Side-chain changes in a minibinder against a DksA C4-type domain-containing protein

The target was a DksA C4-type domain-containing protein from Roseimicrobium, possibly just one domain of it.

Target sequence: MTEEDQTLLREYVRVRTTSTRVFVEVKMVDAGSDDVMASRWSLSCVLPSKATPLQVERARMIALADYRYFRTCDSCGEKLPAGLVPSGDAGVDYCRQCLTGGK

Starting binder sequence: NRRFRKLMKEGKKILKKIIKKYGVPEWQAEDLYGQLSNIVKFYISEGKSDKEVIKMAISLLKDQIKEMQ

This is the structural model for those sequences.
């Protein structure tokens, strides 16, 4: 697991536990319509309350690999929340910084 | 992965019926399909049989839907 992955997990993935279930959630970032970054927690996966720490860690890794939540910029190579890497029509993912920074 | 696609087809079919039964709105249903994908991947990684993967995934999601009501 890379240092980049650890940073993303720390910032964008959280675990909530109740008496009945464990919730793995991802912080979704929306930078679309204006200069204000909006964020919300989206439920990635639910597990039984008896899930072990190892099982929870695997569920966090599955969330980290989910294209709905995280993408790698095809220009700069940075792994980022999906809201910062709009999906291109040509099947190429460029982050907003690379798109606005020009060629 | 052929196994994953098969399980998703089966799981989505069952989940769609539950979504209709409980009147889950469209935006929430999309989130549930995403959750199904990740739960199926999880139980595949646990070495569960196809039948167990579907049973466990559907049970967890059905319980979540009931709590949202």

All structures and effects on binding described here were computed, and none has been tested by experiment.

Trial 1. The starting binder, as the first template, received D to E at position 31 and Y to D at position 43, both in helix 2. D31 had no stable partner, and Y43 only grazed the target's P48. The model suggested that the pair greatly hindered recognition of the target. E31 formed a salt bridge with the target's R40, but D43 held no contact, and the binder's F42 lost the target's I62. Removing the aromatic ring may have cost more than the bridge returned.

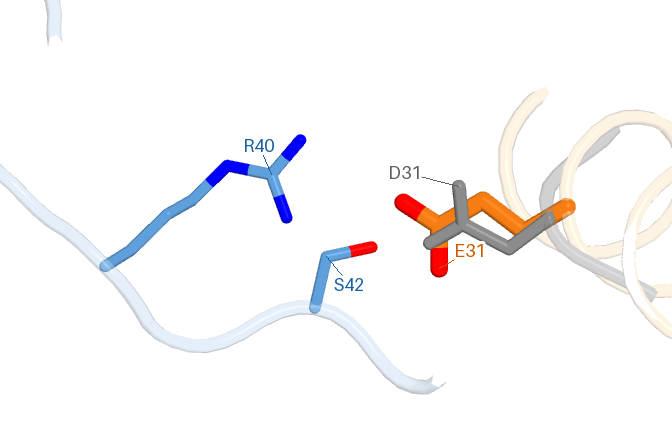
D to E at position 31 near the target's R40 and S42, with the old side chain gray, the new one orange and target residues blue. Here and below, any dashes link polar atoms that lie close in one sampled model; the text counts only contacts that most of the models share.

Trial 2. The changes were N to F at position 38 and E to Q at position 46, in helix 2. N38 had hydrogen-bonded to the target's S44 and D66 and leaned on I62; E46 had hydrogen-bonded to its Q55 and paired with R58. The variant looked like a far worse binder than the template in prediction. No reliable pose emerged. Phenylalanine cannot make those hydrogen bonds and glutamine lacks the charge, so either could have been responsible.

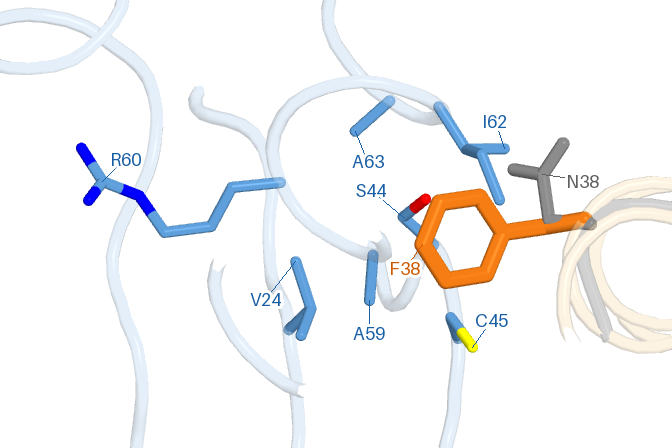
N to F at position 38, overlaid on the earlier pose, near the target's S44, C45 and I62.

Trial 3. This trial made S to T at position 45 and, in helix 3, L to V at position 60. S45 had brushed the target's R58, while L60 lay against its V46, L47 and P48. The variant showed much poorer predicted binding. T45 behaved like serine, but V60 retained only V46, suggesting that valine was too short to cover this hydrophobic strand.

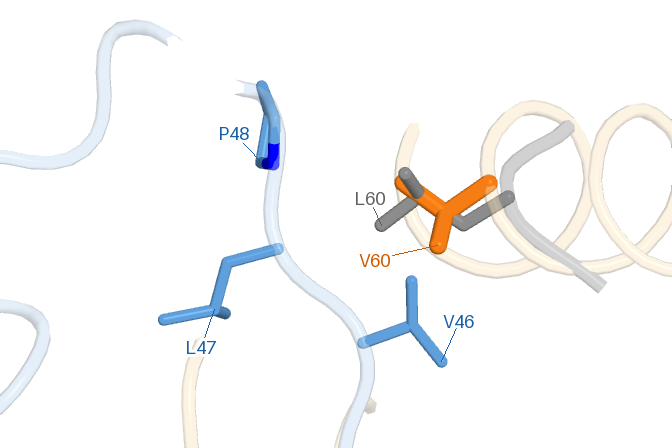
L to V at position 60 beside the target's V46, L47 and P48.

Trial 4. Next came F to W at position 42 and E to L at position 67, in helix 3. F42 had nestled among the target's L47, Q55, R58, A59 and I62, and E67 had formed a salt bridge with its R21. Were the binder to take on both, the expected result would be a large loss of binding. The model could not place the variant with confidence. Tryptophan may have been too bulky for the pocket, though the charge at 67 also went.

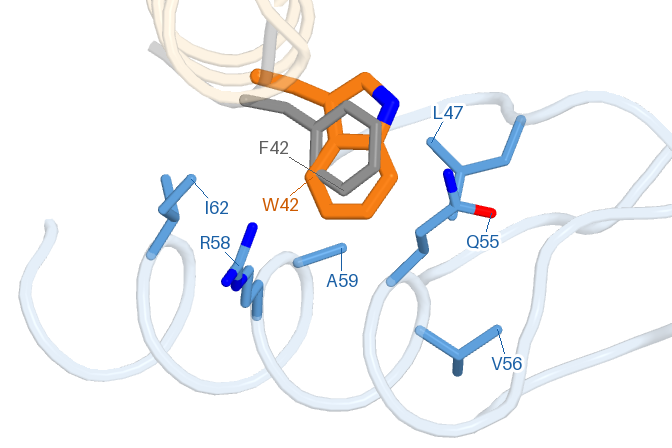
F to W at position 42 among the target's L47, Q55, R58, A59 and I62.

Trial 5. The changes were I to F at position 39 and F to H at position 42. I39 had lightly touched the target's C45 and V46, next to the pocket holding F42. The computed verdict was probably a large loss in affinity. The pose was uncertain, leaving only inference: histidine may have been too polar for the pocket, or F39 may have crowded the strand.

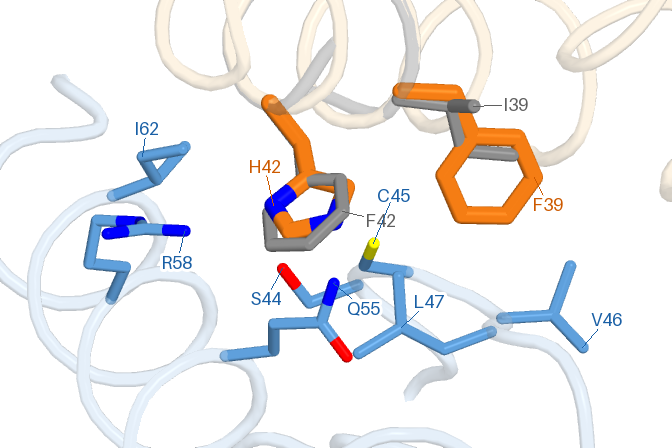
I to F at position 39 and F to H at position 42, overlaid on the earlier pose, near the target's C45, V46, L47 and I62.

Trial 6. F to H at position 42 was now paired with L to I at position 60. Both original residues had rested on the target's L47. Predicted binding strength seemed far lower than for the template. Again no dependable pose appeared. Two setbacks sharing H42 cast suspicion on it, although neither isolated it.

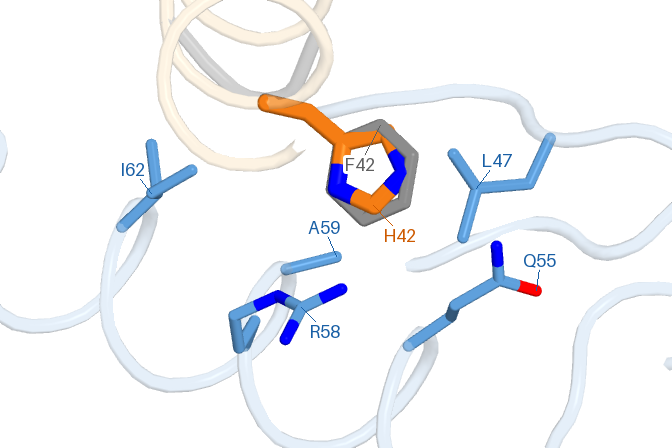
F to H at position 42, overlaid on the earlier pose, near the target's L47, A59 and I62.

Trial 7. The changes were Q to S at position 35 and I to N at position 39. Q35 had packed against the target's L43, and I39 had only skimmed its C45 and V46. The model suggested that the pair enhanced recognition, and this variant became the template. S35 and N39 hydrogen-bonded to the target backbone at L43 and V46, respectively, plausibly satisfying exposed polar groups along the strand. The binder's D31 also gained a salt bridge to the target's R40, while N38 lost its backbone bond to S44.

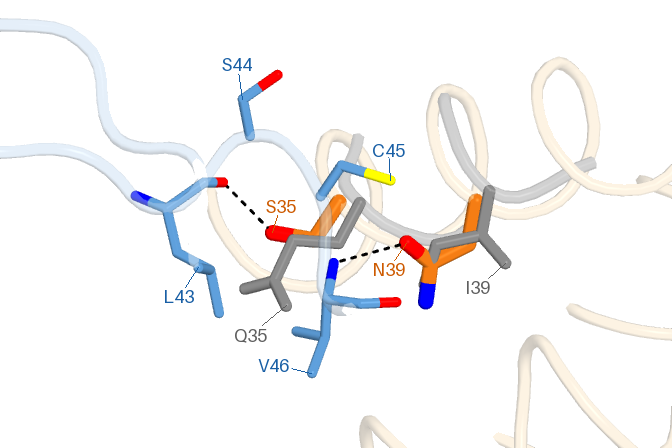
Q to S at position 35 and I to N at position 39 along the target's L43, S44, C45 and V46.

Trial 8. Helix 3 received D to I at position 63 and E to Y at position 67. D63 had lain against the target's R21, and E67 had paired with its charge. In the model, the variant looked like a much worse binder than the template. It had no trustworthy pose. Removing both acids beside one arginine was a plausible cause.

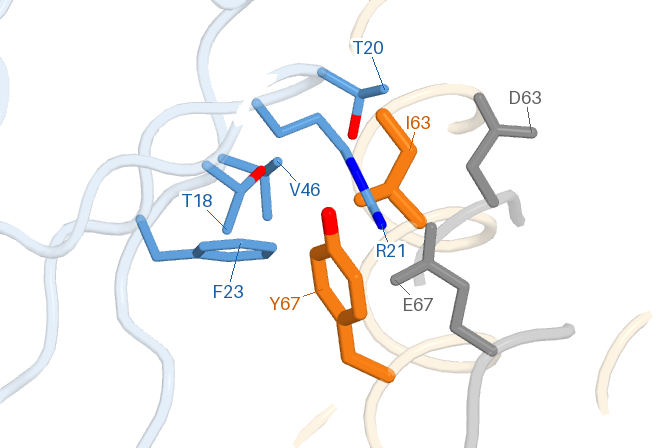
D to I at position 63 and E to Y at position 67, overlaid on the earlier pose, near the target's T20, R21 and F23.

Trial 9. This trial made F to Y at position 42 and S to K at position 45. F42 had filled its pocket, now including the target's C45, and S45 had hydrogen-bonded to the target's R58. The variant showed far poorer computed binding. Y42 kept the same neighbours, while K45 moved onto the target's I62 without the hydrogen bond. A buried hydroxyl or a positive charge near R58 could have been the cost.

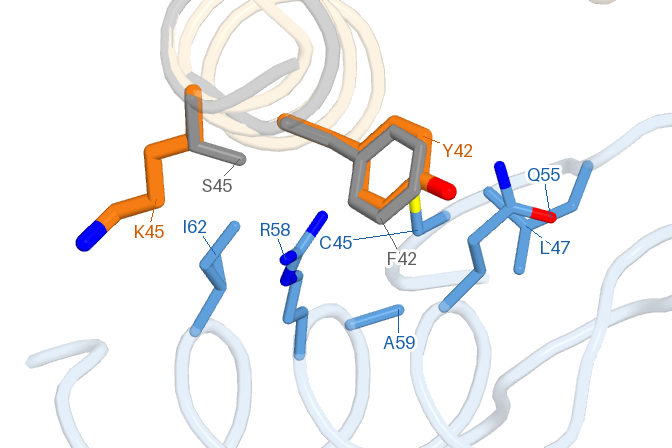
F to Y at position 42 and S to K at position 45 near the target's L47, R58 and I62.

Trial 10. The changes were D to W at position 31 and F to L at position 42. D31 had bridged to the target's R40, and F42 had occupied the pocket between its L47 and I62. Adopting both would be predicted to cause a loss of binding. W31 settled against the target's R68, L42 no longer reached its Q55, and the binder's E46 lost the R58 salt bridge. Leucine perhaps underfilled the pocket, though W31 may have contributed.

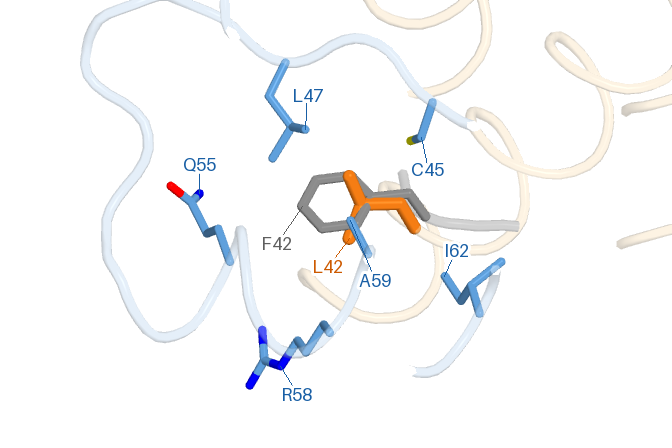
F to L at position 42 among the target's C45, L47, Q55, R58, A59 and I62.

Trial 11. Next came N to M at position 39 and Q to H at position 64, in helix 3. N39 had bonded to the target's V46 backbone; Q64 had hydrogen-bonded to its R21 and touched F23. The prediction was a probable gain in affinity, and the variant became the template, keeping S35. M39 packed against the target's C45 and V46, and H64 against its F23 and L43. Broader nonpolar contact apparently outweighed the lost hydrogen bonds, but the credit could not be divided.

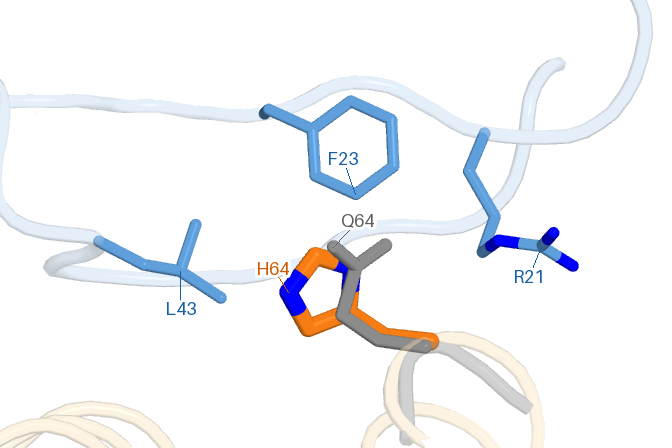
Q to H at position 64 near the target's R21, F23 and L43.

Trial 12. The changes were L to F at position 60 and E to F at position 67. L60 had covered the target's R21, V46, L47 and P48, and E67 had bridged to R21. Modelled binding strength seemed level with the template, which was retained. F60 preserved all those neighbours, whereas F67 found no lasting partner. The salt bridge was therefore either dispensable or offset by gains elsewhere.

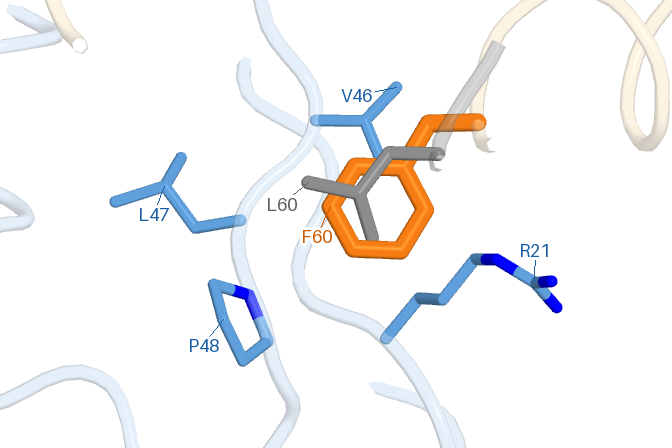
L to F at position 60 beside the target's R21, V46, L47 and P48.

Trial 13. N to F at position 38 was combined with E to I at position 67. N38 had hydrogen-bonded to the target's S44 and D66, and E67 had paired with its R21. The model suggested that these changes severely hindered recognition. F38 packed widely, against the target's S44, C45, A59, I62, A63 and Y69, and I67 rested on R21. Since trial 12 had tolerated losing the charge at 67, the likelier cost was N38's hydrogen bonds, which extra packing apparently could not replace.

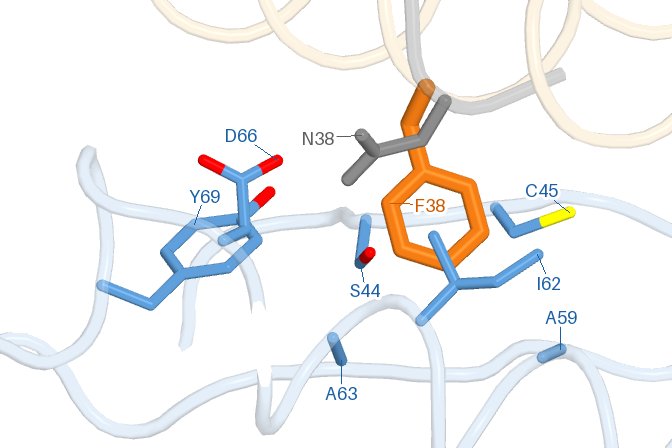
N to F at position 38 among the target's S44, C45, I62, D66 and Y69.

Trial 14. This trial made D to H at position 31 and E to D at position 67. D31 had engaged the target's R40 and S42, and E67 its R21. The variant looked like neither a better nor a worse binder in prediction, so the template stood. D67 kept the salt bridge, and H31 kept only the S42 hydrogen bond, suggesting that the R40 bridge contributed little.

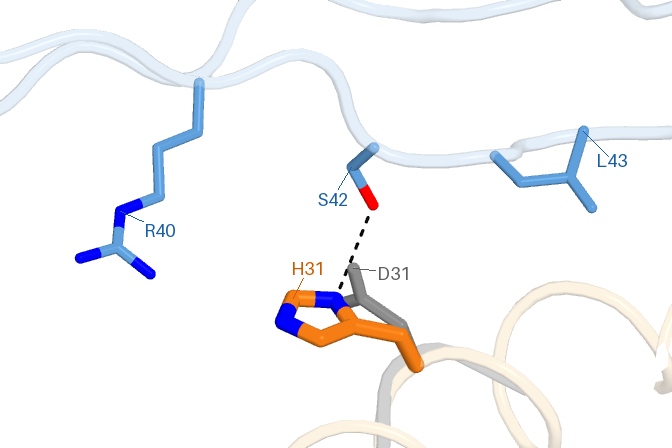
D to H at position 31 near the target's R40, S42 and L43.

Trial 15. The changes were N to K at position 38 and E to L at position 46. N38 had bonded to the target's S44 and D66, and E46 to its Q55 and R58. The variant showed much poorer predicted binding. Its placement could not be resolved. As in trial 2, both polar anchors went together, and lysine's possible attraction to D66 apparently did not compensate.

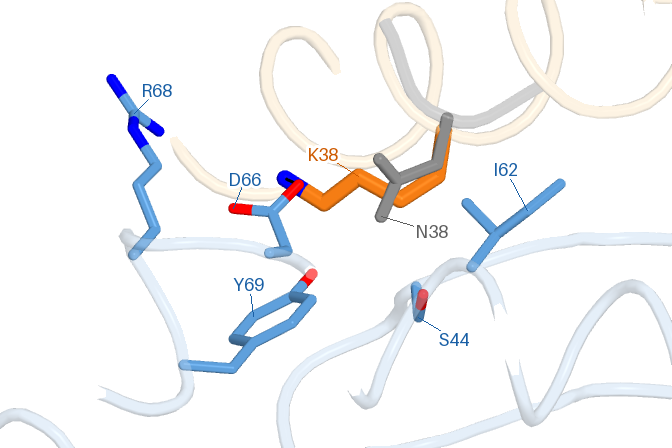
N to K at position 38 near the target's S44, D66 and R68.

Trial 16. Next came D to T at position 31 and Y to W at position 43. D31 had held the target's R40 and S42, while Y43 had grazed its V46, L47 and P48. Were the binder to take on both, the modelled result would be essentially no change in binding; the template was kept. T31 lay against the target's L43 and W43 against its P48. This packing may have balanced the lost polar contacts, including the binder's S45 bond to R58.

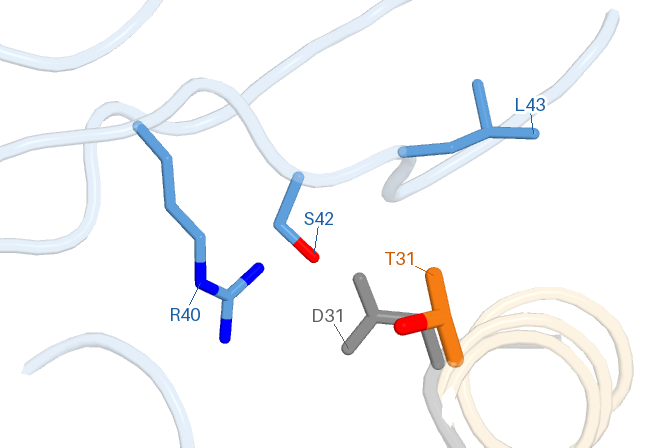
D to T at position 31 near the target's R40, S42 and L43.

Trial 17. The changes were D to F at position 31 and, in helix 3, L to K at position 61. D31 had bonded to the target's R40 and S42, and L61 had scarcely met its V46. The computed reading was probably a large loss in affinity. F31 packed on the target's L43, while the binder's S35 lost its backbone bond there and H64 lost contact with it. K61 had no steady partner. The ring may have displaced these neighbours, or lysine may have disturbed the binder's core.

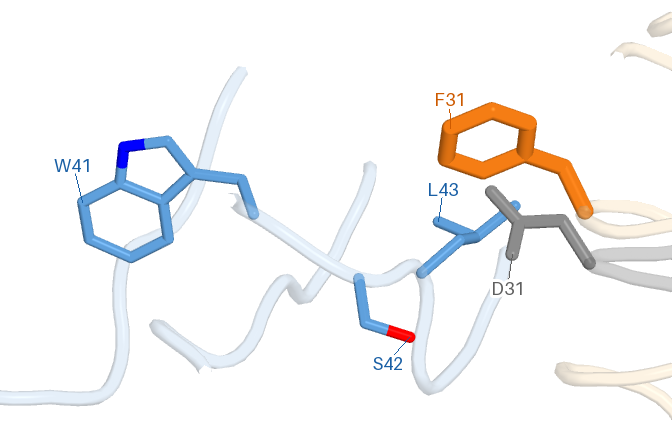
D to F at position 31, with the old binder overlaid on the new pose, near the target's W41, S42 and L43.

Trial 18. This trial made E to P at position 46 and E to K at position 67. E46 had gripped the target's Q55 and R58, and E67 its R21. Predicted binding strength seemed lower than for the template. P46 made no stable contact, K67 hydrogen-bonded to the target's T20 instead, and the binder's L60 slipped off L47 and P48. Proline may have distorted the end of helix 2, and lysine may have been repelled by R21.

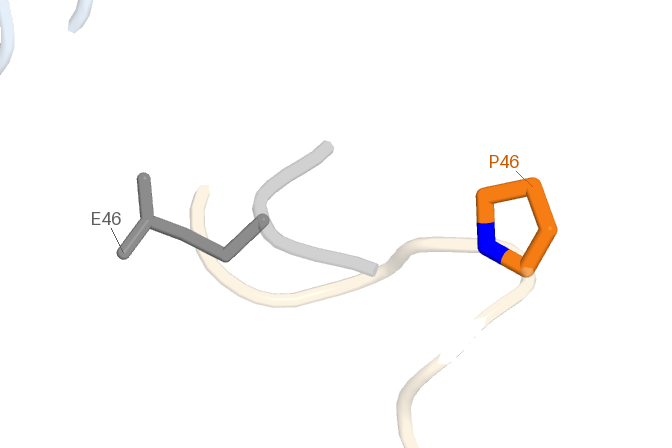
E to P at position 46, with the old binder overlaid on the new pose and no target residue near enough to draw.

The best design overall was the template from trial 11, carrying S35, M39 and H64. It was predicted to bind far better than the starting binder, with a confidently modelled interface.

Final binder sequence: NRRFRKLMKEGKKILKKIIKKYGVPEWQAEDLYGSLSNMVKFYISEGKSDKEVIKMAISLLKDHIKEMQ

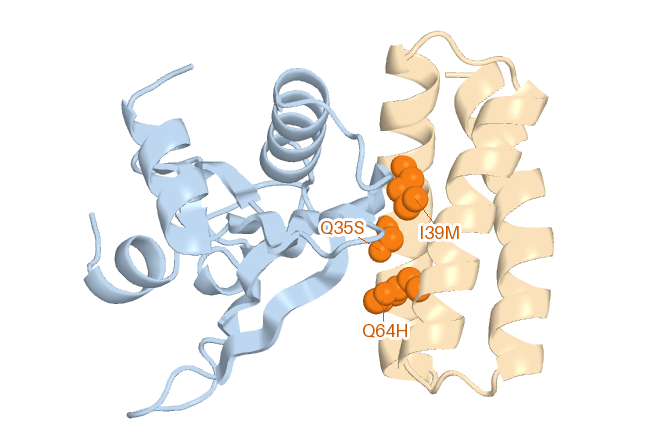
The final complex, with the target pale blue, the binder pale orange and side chains differing from the start as orange spheres.

The predictions favored a binder centred on helix 2, with phenylalanine at 42 in the target's pocket between L47 and I62, asparagine at 38 bonding to its S44 and D66, and glutamate at 46 meeting its Q55 and R58. Every variant replacing one of these fared worse, though always alongside a second change. Along the target's strand, the favored combination was a small hydrogen-bonding residue at 35, methionine at 39, histidine at 64 against F23 and L43, and leucine or phenylalanine at 60. Serine at 45 suited the target's R58.

Binder positions 31 and 67 were more permissive, and position 43 accepted tyrosine or tryptophan. The predictions argued against removing both acids near the target's R21 and, less certainly, against bulky aromatics at 31, aspartate at 43, beta-branched residues at 60, proline at 46 and lysine at 45, 61 or 67.